# Changes to a minibinder against a SUKH-3 immunity protein

The target is the SUKH-3 immunity protein of a toxin-antitoxin system from Comamonas.

Target sequence: MLNFESPVVIELLQARGWTPQREVAIPVPVQSALGRQPSLATHPAVAALQNLAGLHIGQVGKGRECASSDIEFDWLEACFTGEDADDALLSWEQRLHTRLIAVAEVHHAHGQLLMAGDGRCFSWSFVGMSFEGENIQQALEHLLLGIRSRPMLEPGQSSTQLYGTLYKAGDPEIYPC

Starting binder: SGGGNLNPAEEAEFMRKYNEAIETLKRLKKEAMLAGNKAKVKTAKLLIPQLGKILMARDTKAIDEFAKDVAELEKQ

All structures and binding effects here are computed predictions that only experiments could confirm.

## Round 1: K45E

Lys45, in the binder's second helix, only grazes the target's Phe80. How does reversing its charge compare with the baseline, meaning the best design so far?

Prediction: The change is inferior by the score. Glu45 makes no lasting contact with the target. The nearby surface includes the acidic Asp84, which probably suits a positive side chain better than a negative one. The starting design remains the baseline.

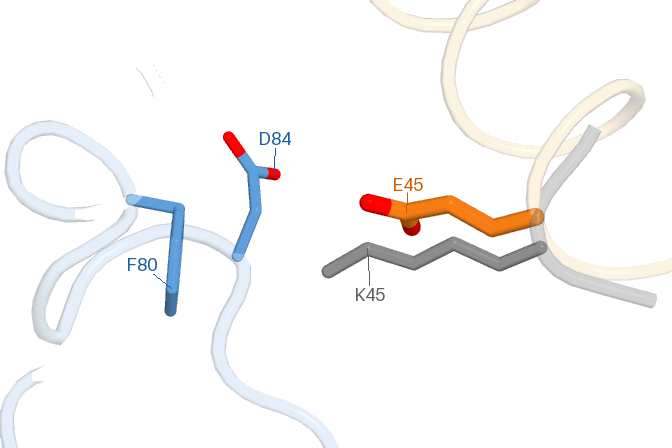
K45E beside the target's Phe80 and Asp84, with the old side chain gray, the new one orange and target residues blue. Here and below, any dashes link polar atoms that lie close in one sampled model; a bond that most other predictions lack is treated as absent in the text.

## Round 2: K29Y

Lys29, in the binder's first helix, forms salt bridges with the target's Glu77 and Glu105. What happens with tyrosine in its place?

Prediction: The predicted effect is strongly negative, and the baseline stands. The binder can no longer be placed reliably on the target, so its contacts are uncertain. A bulky, neutral ring is presumably a poor substitute for a charged amine between carboxylates.

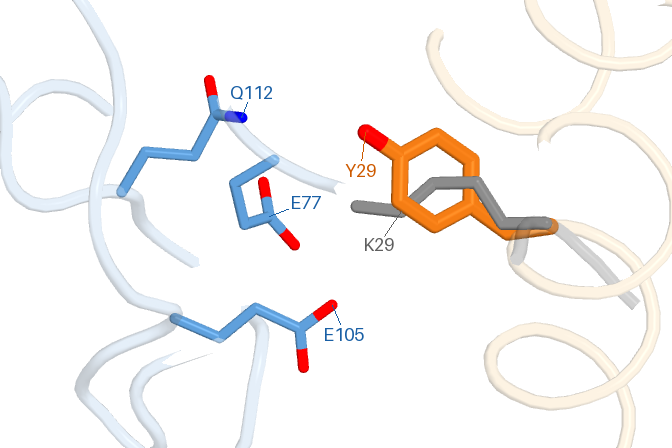
K29Y with the target's Glu77, Glu105 and Gln112.

## Round 3: I22V

The binder's Ile22, in the first helix, rests against His108 in a target loop. How does valine, one carbon smaller, fare?

Prediction: Valine is inferior by the score and is not kept. It hardly reaches His108, which suggests that isoleucine's extra length helps close the gap between helix and loop.

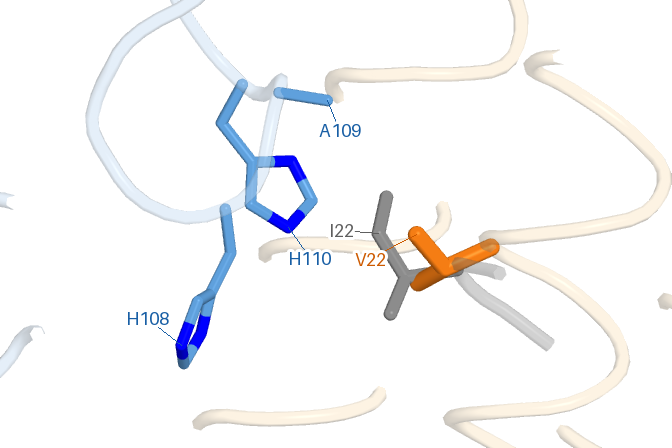
I22V with the target's His108, Ala109 and His110.

## Round 4: K29R

This change replaces the binder's Lys29, partner of the target's Glu77 and Glu105, with another positive residue. What does arginine do here?

Prediction: By the score, it is far inferior, so lysine stays. Arg29 forms the same salt bridges, and the contacts therefore do not explain the drop. Since tyrosine also fares badly, the site may need lysine's slender shape as well as its charge.

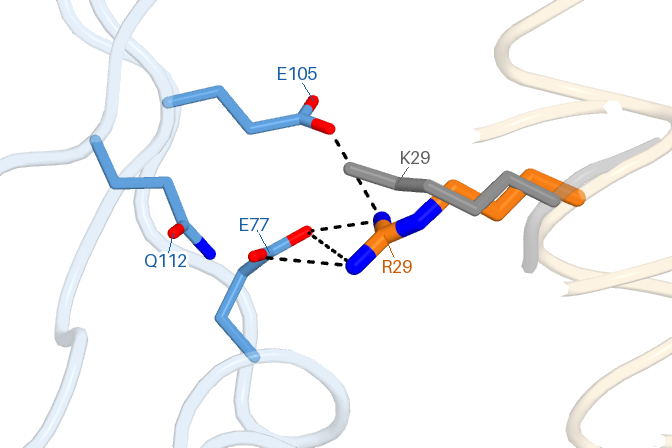
K29R with the target's Glu77, Glu105 and Gln112.

## Round 5: L34K

Near the end of the binder's first helix, Leu34 lies against the target's Leu76. What follows from putting lysine there?

Prediction: The predicted effect is positive, and L34K joins the baseline. Lys34 still touches Leu76, as lysine's hydrocarbon stem allows, while the binder's Lys45 gains a hydrogen bond to the backbone of the target's Phe80. The added charge may complement this acidic face of the target, although Lys34 forms no salt bridge itself.

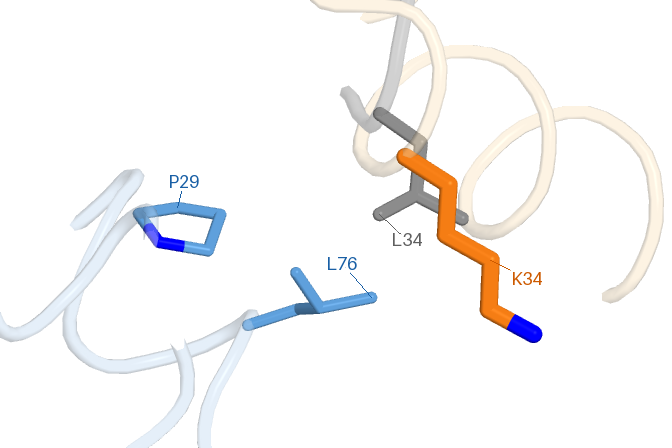
L34K with the target's Pro29 and Leu76.

## Round 6: V41Y

Val41, in the binder's second helix, sits against Phe80 in a target helix. How does an aromatic side chain compare?

Prediction: Tyrosine proves far inferior by the score, and valine is retained. Tyr41 still meets Phe80, and the binder's Lys38 now does too, but Lys45 loses its hydrogen bond to that residue's backbone. The larger ring probably crowds the site and shifts its neighbors.

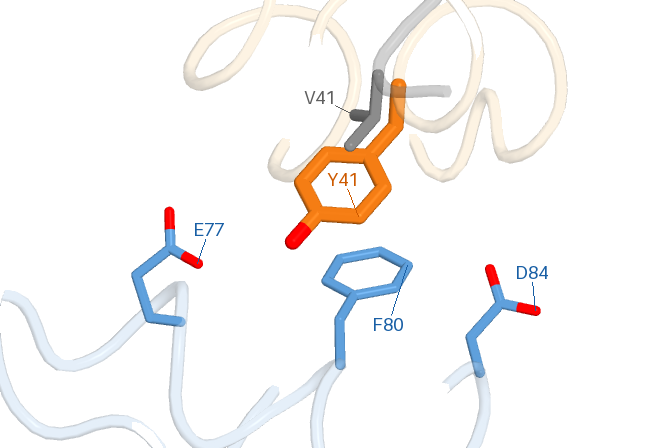
V41Y with the target's Glu77, Phe80 and Asp84.

## Round 7: K26L

Lys26, in the binder's first helix, pairs with the target's Glu72 and leans on Ala109. What is the effect of the uncharged leucine?

Prediction: The predicted effect is large and negative, leaving the baseline unchanged. Leu26 keeps the Ala109 contact but cannot form the salt bridge, and the binder's Lys45 again loses its hydrogen bond to Phe80. Nonpolar contact alone seems insufficient beside the target's acidic strands.

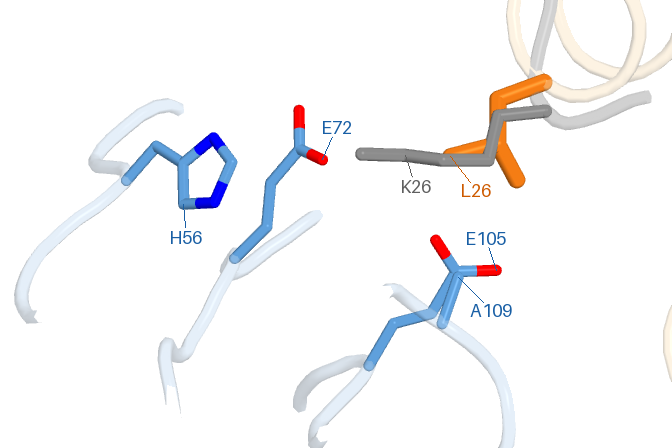
K26L with the target's His56, Glu72, Glu105 and Ala109.

## Round 8: P49Y

Pro49, in the binder's second helix, touches Phe126 in a target loop. How does the design respond to tyrosine here?

Prediction: The two designs are about level by the score, so proline stays. Tyr49 contacts the same phenylalanine and finds no new partner. The position appears to tolerate a larger ring without profiting from it.

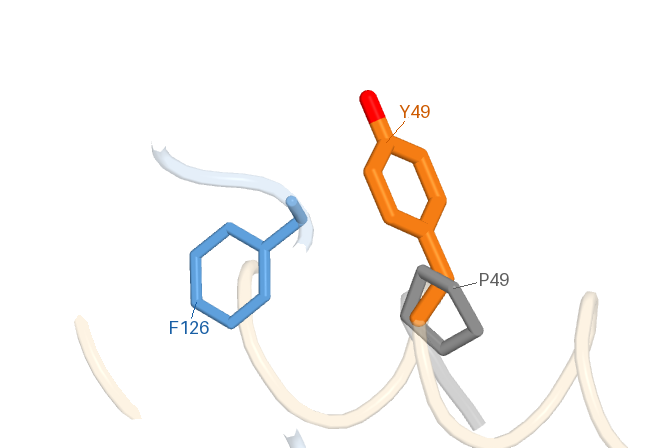
P49Y with the target's Phe126.

## Round 9: M56F

Farther along that binder helix, Met56 also lies against the target's Phe126. What does phenylalanine do at this position?

Prediction: Phenylalanine is superior by the score, and the baseline now carries L34K and M56F. Phe56 keeps the same partner, so the gain may lie in the quality of the fit: a rigid aromatic ring can offer Phe126 a broader surface than flexible methionine does.

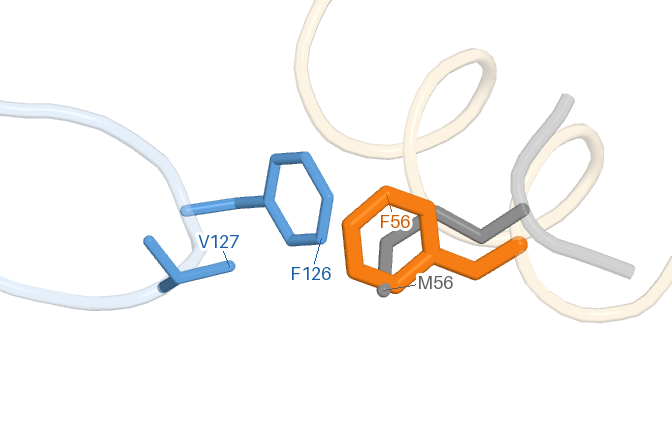
M56F with the target's Phe126 and Val127.

## Round 10: M33R

Met33, in the binder's first helix, nestles against the target's Leu76 and Phe80, with acidic residues close by. How does arginine fare in this mixed setting?

Prediction: The predicted effect is strongly negative, and methionine is kept. Arg33 holds on to Leu76 and gains salt bridges with the target's Glu77 and Asp84, but leaves Phe80. The binder's Val41 also loses Phe80, and its Lys42 parts from Glu83 and Asp84. The new charge pairs apparently cannot repay the disrupted packing.

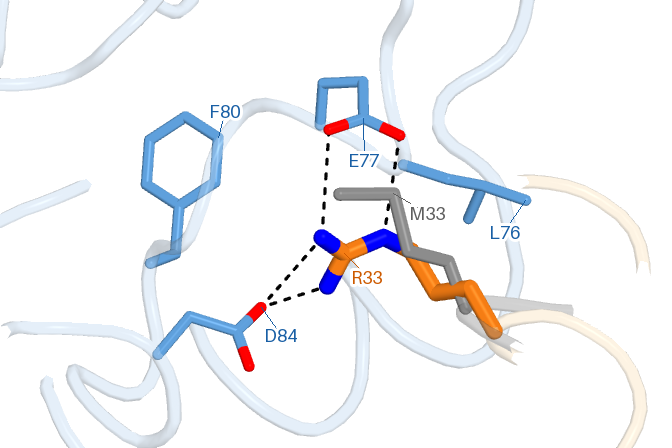
M33R with the target's Leu76, Glu77, Phe80 and Asp84.

## Round 11: K53F

Lys53, in the binder's second helix, is another neighbor in contact with the target's Phe126. What comes of replacing it with phenylalanine?

Prediction: The design is far inferior by the score and is set aside. Phe53 still touches Phe126, and the binder's Pro49 and Lys26 regain contacts with Phe126 and Glu72, respectively. However, its Tyr18 loses a hydrogen bond to the target's His108, and its Lys38 and Lys42 lose their packing against Glu83. These scattered effects hint that the whole binder shifts, though the local contact does not explain why.

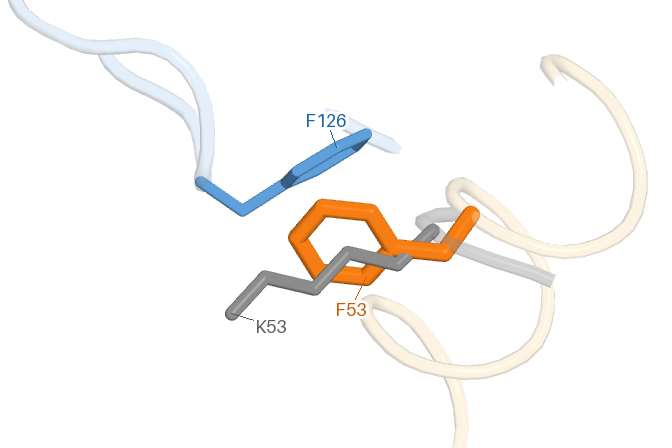
K53F with the target's Phe126.

## Round 12: Y18D

Tyr18, in the binder's first helix, hydrogen-bonds to the target's His108 and His110 and also rests on His110. How does the short, acidic aspartate compare?

Prediction: The predicted effect is positive, so Y18D enters the baseline alongside L34K and M56F. Asp18 keeps only the hydrogen bond to His110. The binder's Asn19 now meets His108, and its Ile22 settles against His108 and Ala109. Meanwhile, its Lys45 loses contact with Asp84, and its Ile48 loses a backbone hydrogen bond to His110. Removing the ring may let the helix sit closer to the target's His108 loop.

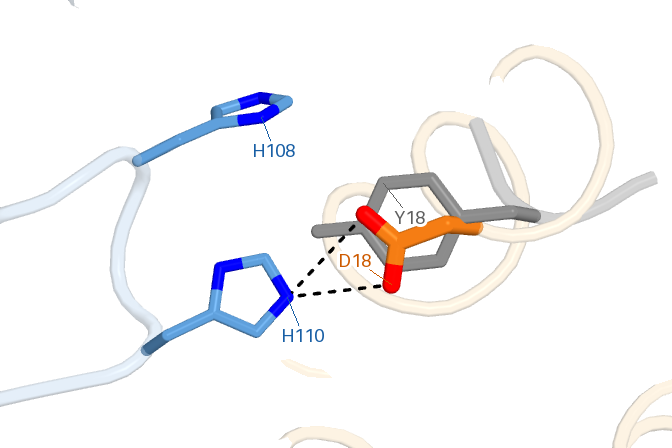
Y18D with the target's His108 and His110.

## Round 13: M33R

In the baseline containing Asp18, the binder's Met33 still contacts the target's Leu76 and Phe80. What does arginine do in this background?

Prediction: Once more it is far inferior by the score, and Met33 stays. Arg33 pairs with Glu77 and Asp84 but now abandons Leu76 as well as Phe80. The binder's Lys45 picks up Asp84, yet loses its hydrogen bond to Phe80, while Val41 leaves Phe80 and Lys38 loses a salt bridge with Glu83. The repeat supports the inference that this position needs to cover the nonpolar patch.

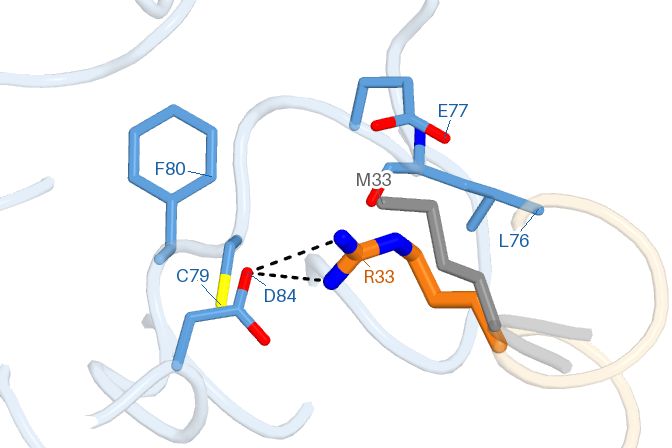
M33R with the target's Leu76, Glu77, Cys79, Phe80 and Asp84.

## Round 14: G36A

Gly36, in the loop between the binder's first two helices, only brushes the target's Phe80. What does adding a methyl group do?

Prediction: The predicted effect is roughly neutral, and glycine remains. Ala36 makes equally faint contact, so the methyl group probably adds little useful surface.

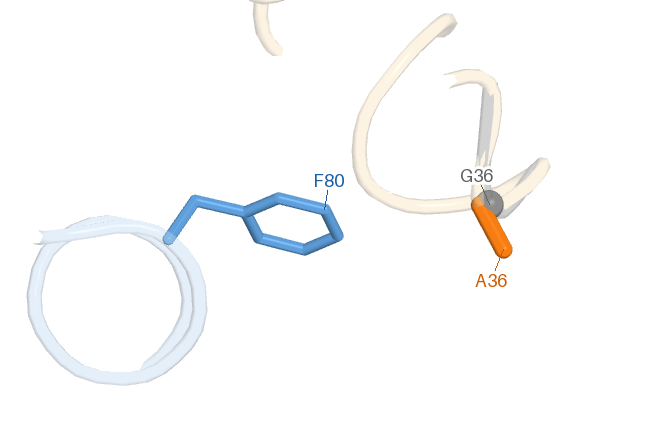
G36A with the target's Phe80.

## Round 15: L46R

Leu46, in the binder's second helix, has no consistent partner on the target. How does the longer, positive arginine fare?

Prediction: The score is essentially unchanged, and the baseline keeps leucine. Arg46 reaches the target's Ala85, but the binder's Lys38 loses its salt bridge with Glu83. The gain and loss may cancel, or both may matter little.

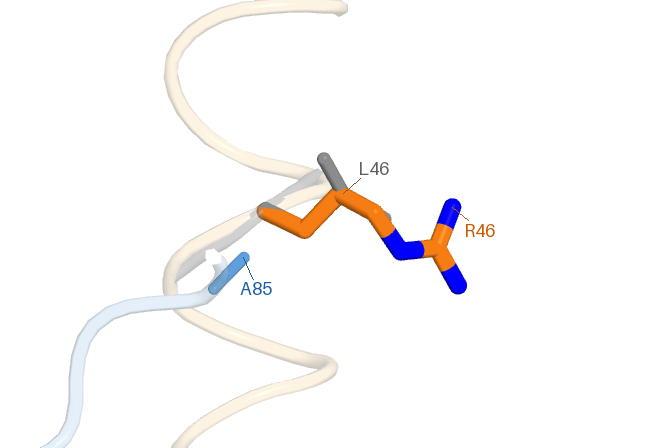
L46R with the target's Ala85.

## Round 16: K34L

The binder's Lys34 lies against the target's Leu76. What happens when the original leucine returns, now alongside Asp18 and Phe56?

Prediction: Leucine is inferior by the score, so Lys34 is retained. Leu34 touches the target's Pro29 as well as Leu76, so lost contact does not explain the result. The comparison agrees with round 5 and is consistent with a benefit from positive charge here.

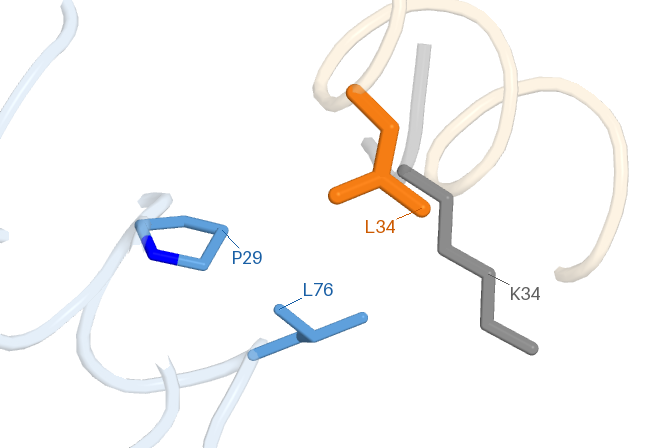
K34L with the target's Pro29 and Leu76.

## The resulting design

The best design carries Y18D, L34K and M56F. It is far superior to the start by the score, and its interface is predicted with confidence.

Final binder: SGGGNLNPAEEAEFMRKDNEAIETLKRLKKEAMKAGNKAKVKTAKLLIPQLGKILFARDTKAIDEFAKDVAELEKQ

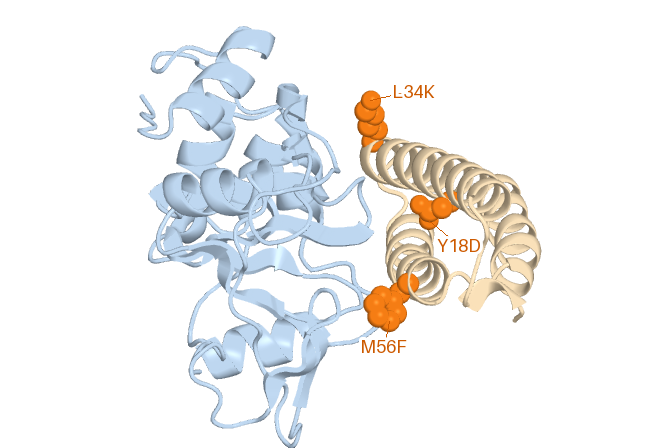
The whole final complex, with the target pale blue, the binder pale orange and the side chains that differ from the start as orange spheres.

## What this target wants from a binder

The predictions favor lysines facing the target's acidic surface. The binder's Lys26, Lys29 and Lys30 together engage Glu72, Asp74, Glu77 and Glu105, although Lys30 is never varied. Leucine at position 26 and tyrosine or even arginine at 29 are strongly disfavored. Nearby, lysine is preferred to leucine at 34 and to glutamate at 45, while the untested Lys38 and Lys42 meet the target's Glu83 and Asp84.

At the target's Leu76 and Phe80, the models favor fitted nonpolar side chains: methionine at binder position 33 and compact valine at 41. Arginine at 33 and tyrosine at 41 are changes to avoid.

Around the target's His108 and His110, the predicted preference is for a short hydrogen-bonding aspartate at binder position 18 and the full reach of isoleucine at 22. The target's Phe126 is best served by phenylalanine at binder position 56, with lysine left at 53, where another ring fares badly. The changes tried at binder positions 36, 46 and 49 make little predicted difference.